Designing a minibinder against a Coxiella burnetii DUF1601 protein

A phenylalanine sits in a helix near the start of the target's chain, its broad, oily ring flanked in sequence by an isoleucine and a leucine. The target is a DUF1601 domain-containing protein from Coxiella burnetii, possibly just one domain of it, and the binder is a helical miniprotein of 80 residues. Nothing here was tested in the lab: every structure and every effect on binding comes from a model.

Target sequence: MGFNIFLIPIQCAIAKNVERLNPQGIANTLWTLATMNVRRRELEVQGLSDRLLDAVYYNAEQFNSQDIANTLWALAAMGMRWRELEEQGLSDRLLPRLKFF

Starting binder: MNEEQKEVLGALNKFKPLAKAALKNPKLSPKKRKEAKEDVELLKETIKEFKKNPSDKKVYKRAYRVGEKSSKIVLEGLGV

A model of the two together, with the target as the first chain:
């Protein structure tokens, strides 16, 4: 409870800046949110879920393998299922670059 | 360890990998990178002290100060 006061400003800064993130920034942002235990419902209430998924979609070709792994881990940790990623077209954008994932 | 102490330790442990990742941002100035490295070492020391003596008021105050510094490092590393 007491340390959430330091995590909230990080969340707010992310919400203000999603569309300006470069590819590494997008992957790092998702990893950060998952590490902070931000849940999928919280992202949806804030309107961030679709914005972050769009950012991944339009920047996926520029992700290196670490960015892809971090992104997939983070999405899963926050409650996104593979079927939802397929429906958003993200599996097609990410899987060819994984090679062995 | 009580619930509050567990939450403080948990947050400090989350900041450690987050702050280390922030140091990999090539856009940090040399001055900010040096300051962030020093703050990461302080964070590691603070985690150690908190595990040893989580009820000490001085250790608790340091944990909050270090938490604030660590959150700023994470923000700088994200580029936001």
């Amino acid at each position: 409870m007491g340390f959430n006061i330091f995590l909230i400003p990080i969340q707010c800064a992310i919400a203000k800046n999603v569309e300006r993130l470069n590819p590494q920034g997008i992957a790092n942002t998702l990893w950060t949110l998952a590490t902070m235990n931000v849940r999928r419902r919280e992202l949806e209430v804030q309107g961030l879920s679709d914005r972050l998924l769009d950012a991944v979609y339009y920047n996926a070709e520029q992700f290196n393998s670490q960015d892809i792994a971090n992104t997939l881990w983070a999405l899963a940790a926050m409650g996104m299922r593979w079927r939802e990623l397929e429906e958003q077209g993200l599996s097609d954008r990410l899987l060819p670059r994984l090679k062995f994932f | 360890m009580n619930e509050e102490q567990k939450e403080v330790l948990g947050a400090l442990n989350k900041f450690k990998p987050l702050a280390k990742a922030a140091l990999k941002n090539p856009k940090l100035s040399p001055k900010k990178r040096k300051e962030a490295k020093e703050d990461v070492e302080l964070l590691k020391e603070t985690i150690k002290e908190f595990k040893k003596n989580p009820s000490d008021k001085k250790v608790y105050k340091r944990a909050y100060r270090v938490g604030e510094k660590s959150s700023k490092i994470v923000l700088e590393g994200l580029g936001v």

The model cannot place the starting binder on the target with confidence. Each new design is made from the best design so far and compared with it. Substitutions always refer to the binder.

What does V74D, in the binder's third helix, do?

Prediction: The effect is negative. Neither version has a reliable placement, so contacts cannot explain the result. Aspartate puts a charge where a hydrophobic side chain was and is a poor helix former, either of which could count against it.

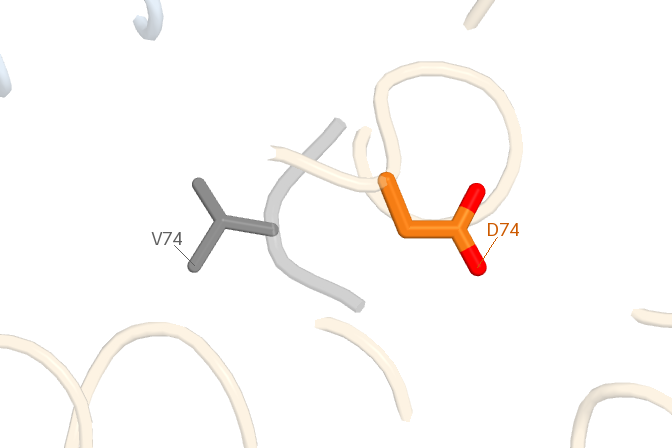
V74D, with the old binder laid onto the new pose and no target residue near enough to draw; close-ups show the old side chain in gray, the new one in orange and target residues in blue. Only one of the repeated predictions is pictured each time, with dashes for its possible hydrogen bonds; the text follows the consensus of the predictions, so the two can differ.

How does Y64A, earlier in the same helix, fare?

Prediction: It is a loss. Alanine suits a helix but gives up nearly all of tyrosine's surface. With the binder's placement still uncertain, that missing bulk is only a possible cause.

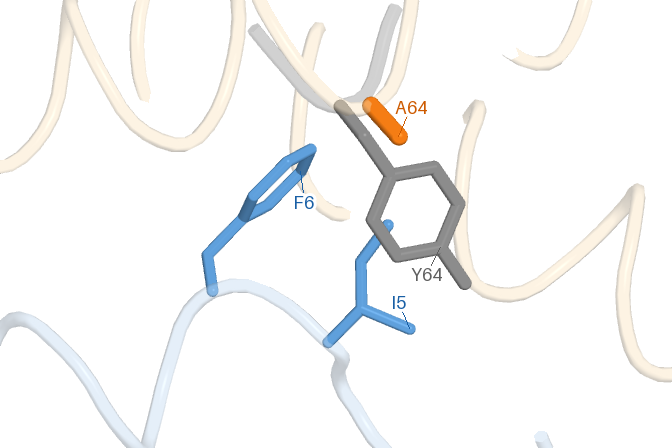
Y64A near target I5 and F6, with the old binder laid onto the new pose.

What about L12E, in the first helix?

Prediction: Binding weakens. Glutamate is costly to bury where leucine is comfortable, whether inside the binder or against the target, but there is no dependable complex to show if either applies.

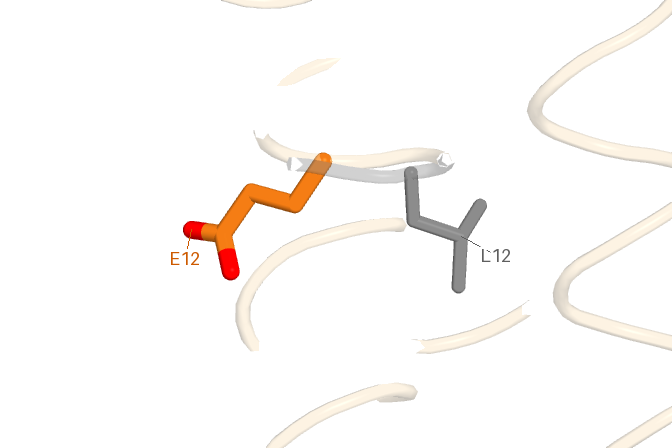
L12E, with the old binder laid onto the new pose and no target residue close enough to show.

What happens with V80N, in the loop that ends the binder?

Prediction: This design is less likely to bind. A polar amide replaces a small hydrophobic group, which may remove something useful, although the model settles on a position for neither version.

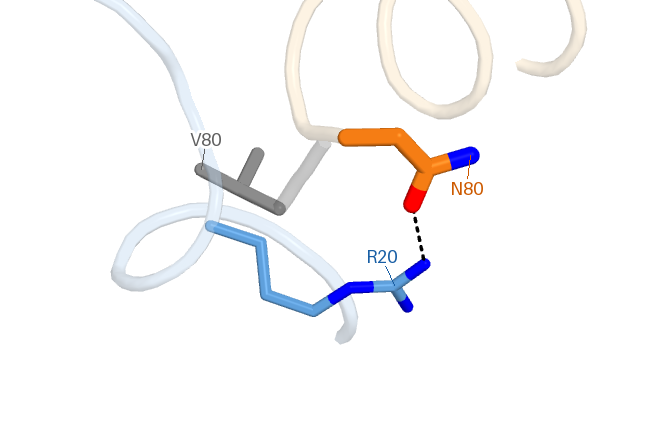
V80N near target R20, with the old binder laid onto the new pose.

How does L18I/S71Q, with changes in the first and third helices, compare?

Prediction: There is essentially no change. One substitution moves a branch closer to the backbone and the other lengthens a polar side chain. The docking stays uncertain, and their separate effects are unknown. The starting binder remains the best design so far.

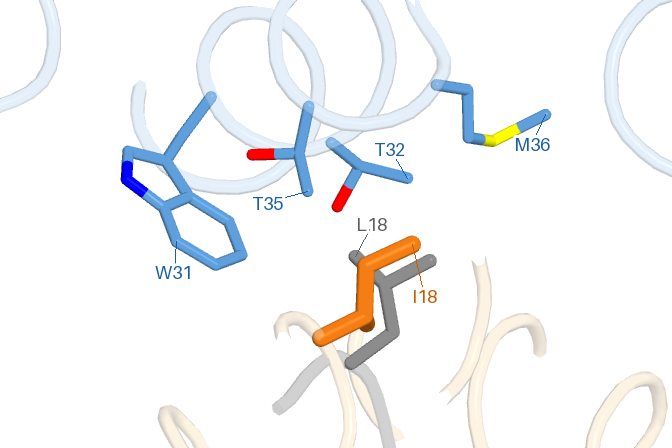
L18I beside target W31, T32, T35 and M36.

What does E7Q, early in the first helix, do?

Prediction: It is inferior by the score. Glutamine keeps glutamate's shape while removing its charge. No trustworthy contacts are available to say why that should matter.

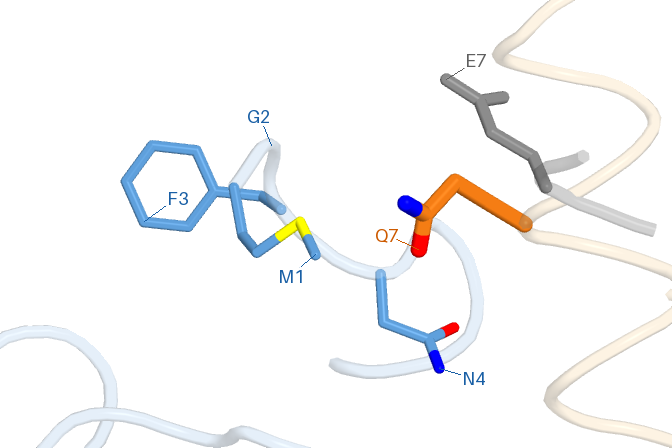
E7Q beside target M1, G2, F3 and N4.

How does G67I/L75A, both in the third helix, fare?

Prediction: The pair weakens binding. It adds bulk at one position and removes it two turns later. The complex is still unresolved, and neither substitution can be singled out.

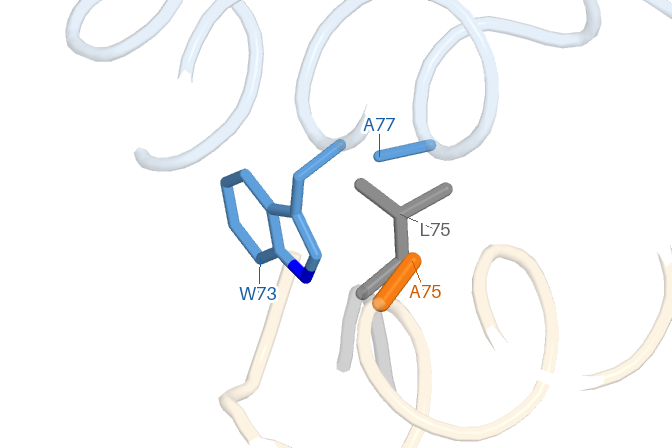
L75A near target W73 and A77, with the old binder laid onto the new pose.

What about E7P, in the first helix?

Prediction: The effect is negative. Proline lacks the backbone hydrogen that normally helps hold a helix together, so it may disturb this one. Glutamine also lost here, however, and the uncertain placement leaves the cause open.

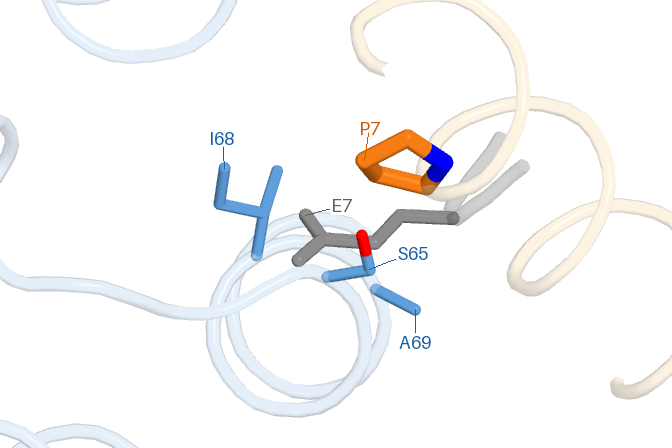
E7P near target S65, I68 and A69, with the old binder laid onto the new pose.

What happens with E68I, midway along the third helix?

Prediction: The model shows a loss. A branched hydrocarbon replaces a flexible, charged side chain, and the binder still finds no convincing seat, so contacts offer no explanation. The starting sequence stays in place.

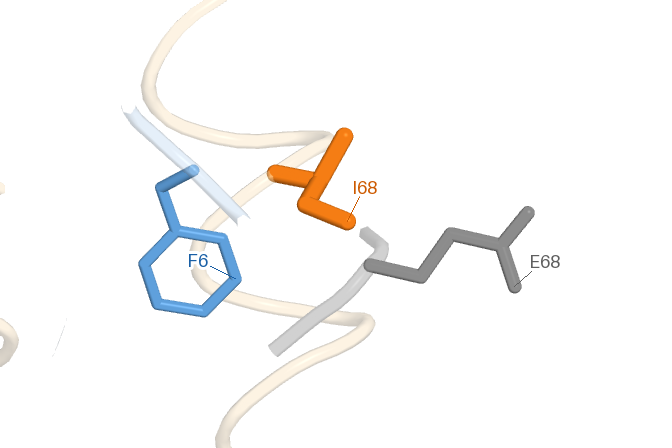
E68I beside target F6.

How does V80I, at the binder's tail, compare?

Prediction: Binding strengthens, and the model now places the binder with confidence. I80 rests against A13 and I14 in a target helix and against neighboring N17. Isoleucine is just one carbon larger than valine, and that extra hydrophobic reach plausibly helps it cover the patch. This reading also fits the loss with polar asparagine. V80I is carried forward.

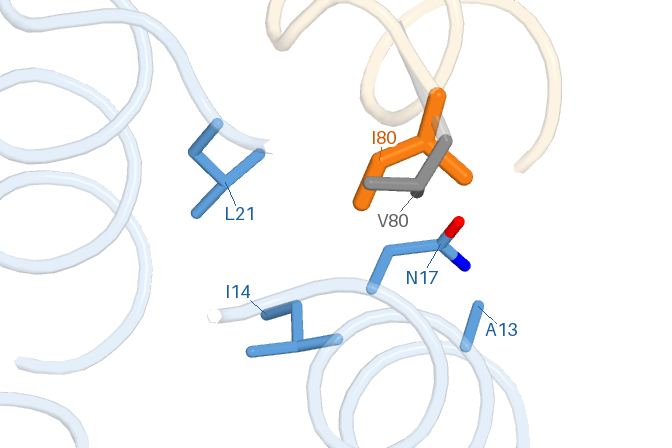
V80I among target A13, I14, N17 and L21.

What does V8L, in the first helix, do?

Prediction: It brings a gain. V8 only grazes target F3, whereas L8 lies against target I5 and F6. Leucine is longer and better suited to a helix, and its fit against these hydrophobic side chains probably outweighs a contact lost elsewhere, between binder K14 and target M36. V8L joins the best design so far.

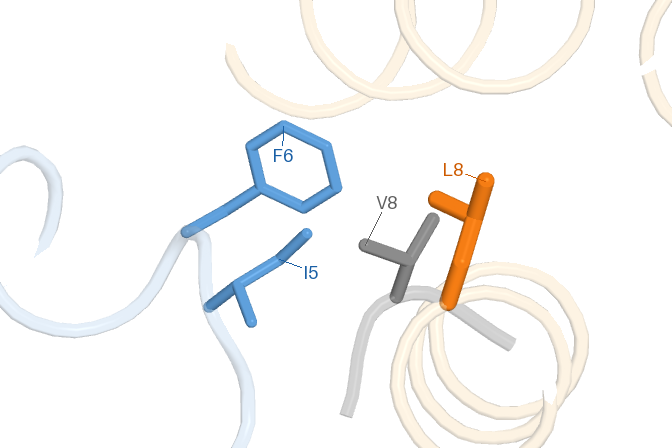
V8L beside target I5 and F6.

What about L18I/E68P, in the first and third helices?

Prediction: The effect is strongly negative. Beforehand, L18 sits against target W31, T32, T35 and M36, and E68 lies along target F6. Afterward, the binder has no reliable placement. A proline in the middle of the third helix is a natural suspect, but isoleucine could also fit poorly at 18. The earlier neutral result with L18I/S71Q cannot clear it, since that design had no settled interface to lose.

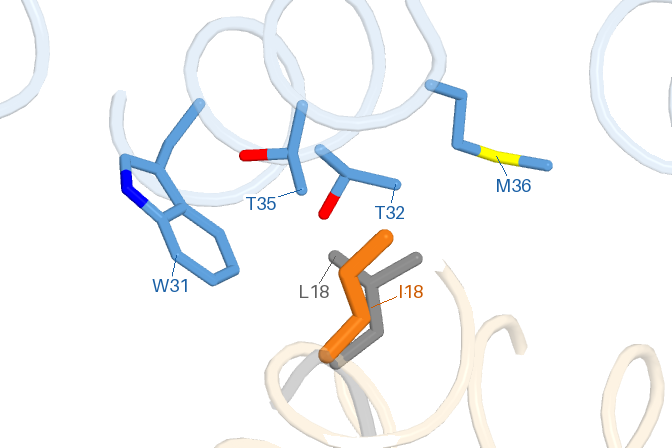
L18I beside target W31, T32, T35 and M36.

How does V74S, in the third helix, fare?

Prediction: This design is far less likely to bind. V74 only brushes target T32, yet with serine the model loses confidence in the whole complex. So faint a contact does not explain the loss. Since aspartate also did worse, the position may need a hydrophobic side chain to support the binder's own structure.

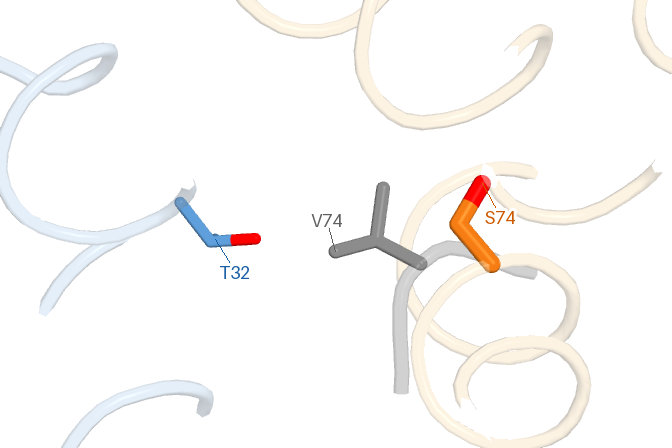
V74S near target T32, with the variant laid onto the earlier design's pose.

What happens with L78H, at the end of the third helix?

Prediction: The loss is large. L78 nestles against target I14, N28 and T29, and with histidine the docking becomes uncertain. Although asparagine and threonine are polar, they also offer carbon surface, which leucine can cover along with I14. A flat, more polar ring probably matches that space less well.

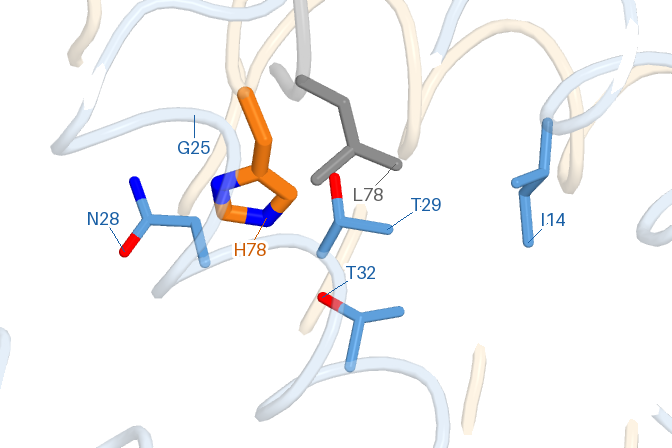
L78H among target I14, G25, N28, T29 and T32.

What does L75S, a turn earlier, do?

Prediction: It sharply weakens binding. L75 covers target I10 and A13, both nonpolar, while the serine design has no dependable position. Serine is likely too short and polar to cover that patch. The earlier loss with G67I/L75A is consistent with a need for bulk here, though it involved a second change.

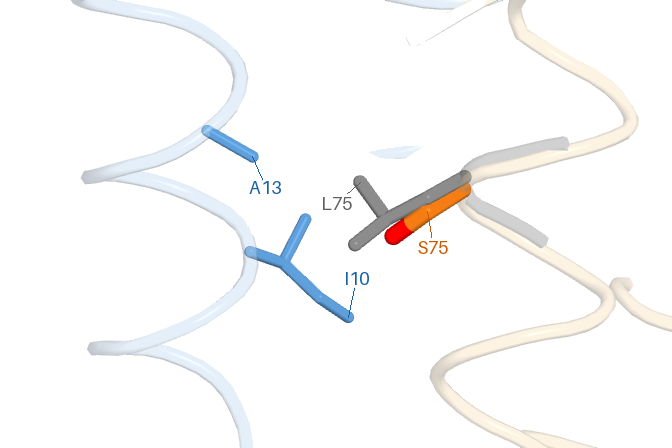
L75S beside target I10 and A13.

How does E7N/K14P, both in the first helix, compare?

Prediction: It is superior by the score. Position 7 stays peripheral, exchanging a light touch on target F3 and I5 for one on G2. K14 only skims target N4, T35 and N37, whereas P14 presses against T35 and M36. Binder F15 also gains contact with M36.

Proline's compact, nonpolar ring may suit this surface, and it may bend the helix helpfully. But neither substitution is tested alone, so the credit belongs to the pair, and both are kept.

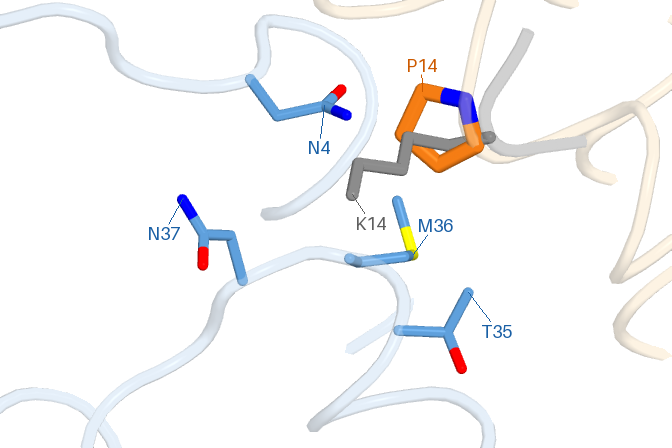
K14P beside target N4, T35, M36 and N37.

What about L18A, one turn further along?

Prediction: The effect is positive. L18 touches target W31, T32, T35 and M36, while A18 keeps only M36. Elsewhere, binder P17 meets target T35, binder V74 meets target I10, and binder S71 forms a hydrogen bond to the backbone of target F6. Binder I80 gives up a contact with target L21.

The smaller side chain seems to let the binder settle differently, improving the fit along both helices. Isoleucine, which keeps leucine's bulk, brought no gain in either pairing. L18A is carried forward.

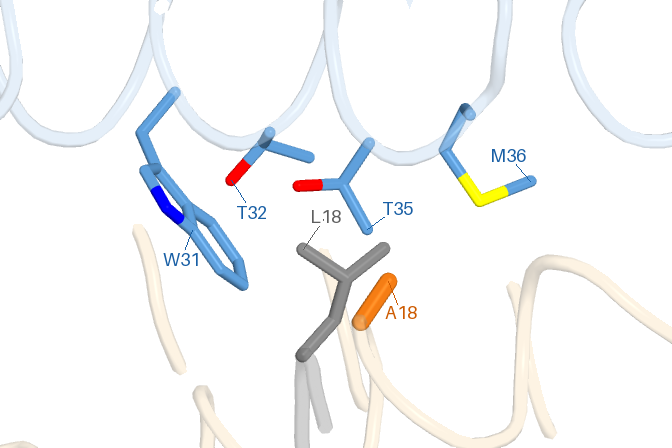
L18A beside target W31, T32, T35 and M36.

What happens with Y64I, in the third helix?

Prediction: Binding is about the same. Y64 leans on target F6, while I64 barely reaches I5 and F6. Meanwhile, binder L12 picks up contact with F6, and binder N7 forms a hydrogen bond to the backbone of target G2. These may offset the lost ring. Given the earlier loss with alanine, some bulk may matter more here than aromatic character. The best design so far keeps Y64.

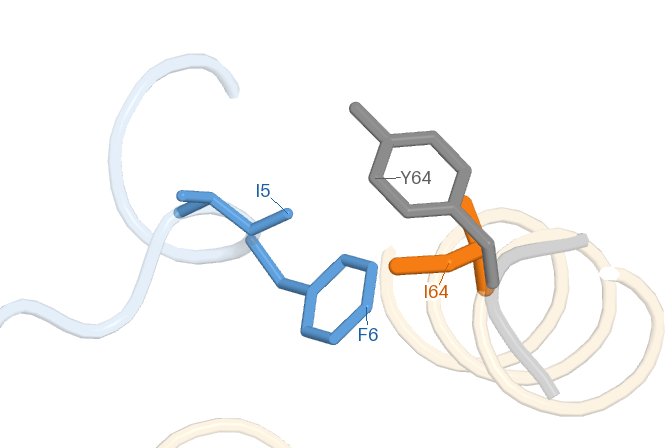
Y64I beside target I5 and F6.

How does F15W, in the first helix, fare?

Prediction: It causes a large loss. F15 fits among target F6, I10 and M36, bridging two target helices, and with tryptophan the model can no longer place the binder reliably. The larger double ring probably crowds a space that phenylalanine already fills. F15 stays.

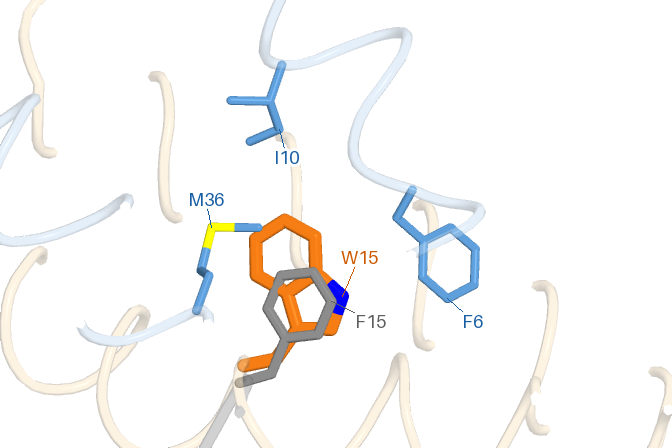
F15W among target F6, I10 and M36.

The best design overall is E7N/V8L/K14P/L18A/V80I. It is far more likely to bind than the start, by the model, and its predicted interface is confident.

Final binder: MNEEQKNLLGALNPFKPAAKAALKNPKLSPKKRKEAKEDVELLKETIKEFKKNPSDKKVYKRAYRVGEKSSKIVLEGLGI

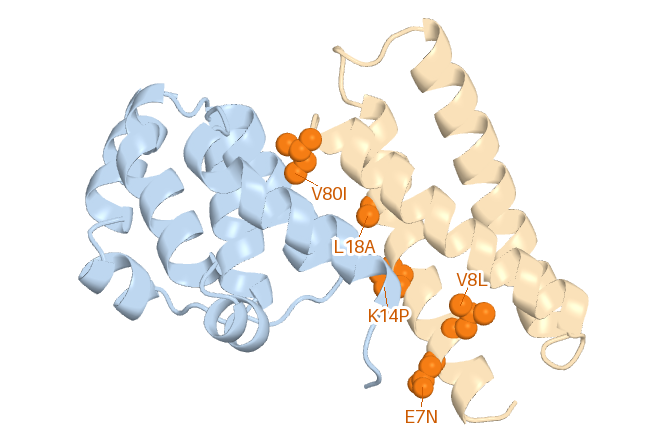
The whole final complex, with the target in pale blue, the binder in pale orange and side chains that differ from the start as orange spheres.

The predictions favor a binder that lays its first and third helices over a mostly hydrophobic patch centered on target F6, I10 and M36. Target F6 is surrounded by binder L8, A11, F15, Y64 and E68. Hydrogen bonds run from binder S71 to the backbone of F6, and from the backbone of binder A11 to target N4. Leucine is preferred to valine at 8, phenylalanine to tryptophan at 15, and either tyrosine or isoleucine serves at 64.

Toward the binder's tail, the model favors aliphatic side chains: V74 and L75 against target I10, L78 against target N28, and I80 against target A13, I14 and N17. Facing target W31, T35 and M36, it favors the compact set of P14, P17, A18 and A21, although P14 is supported only in combination with N7.

The predictions argue against polar or charged replacements at 74, 75, 78 and 80, a larger ring at 15 and, less certainly, proline at 68. They favor a side chain sized to its space, larger than the original at 8 and 80 and smaller at 18.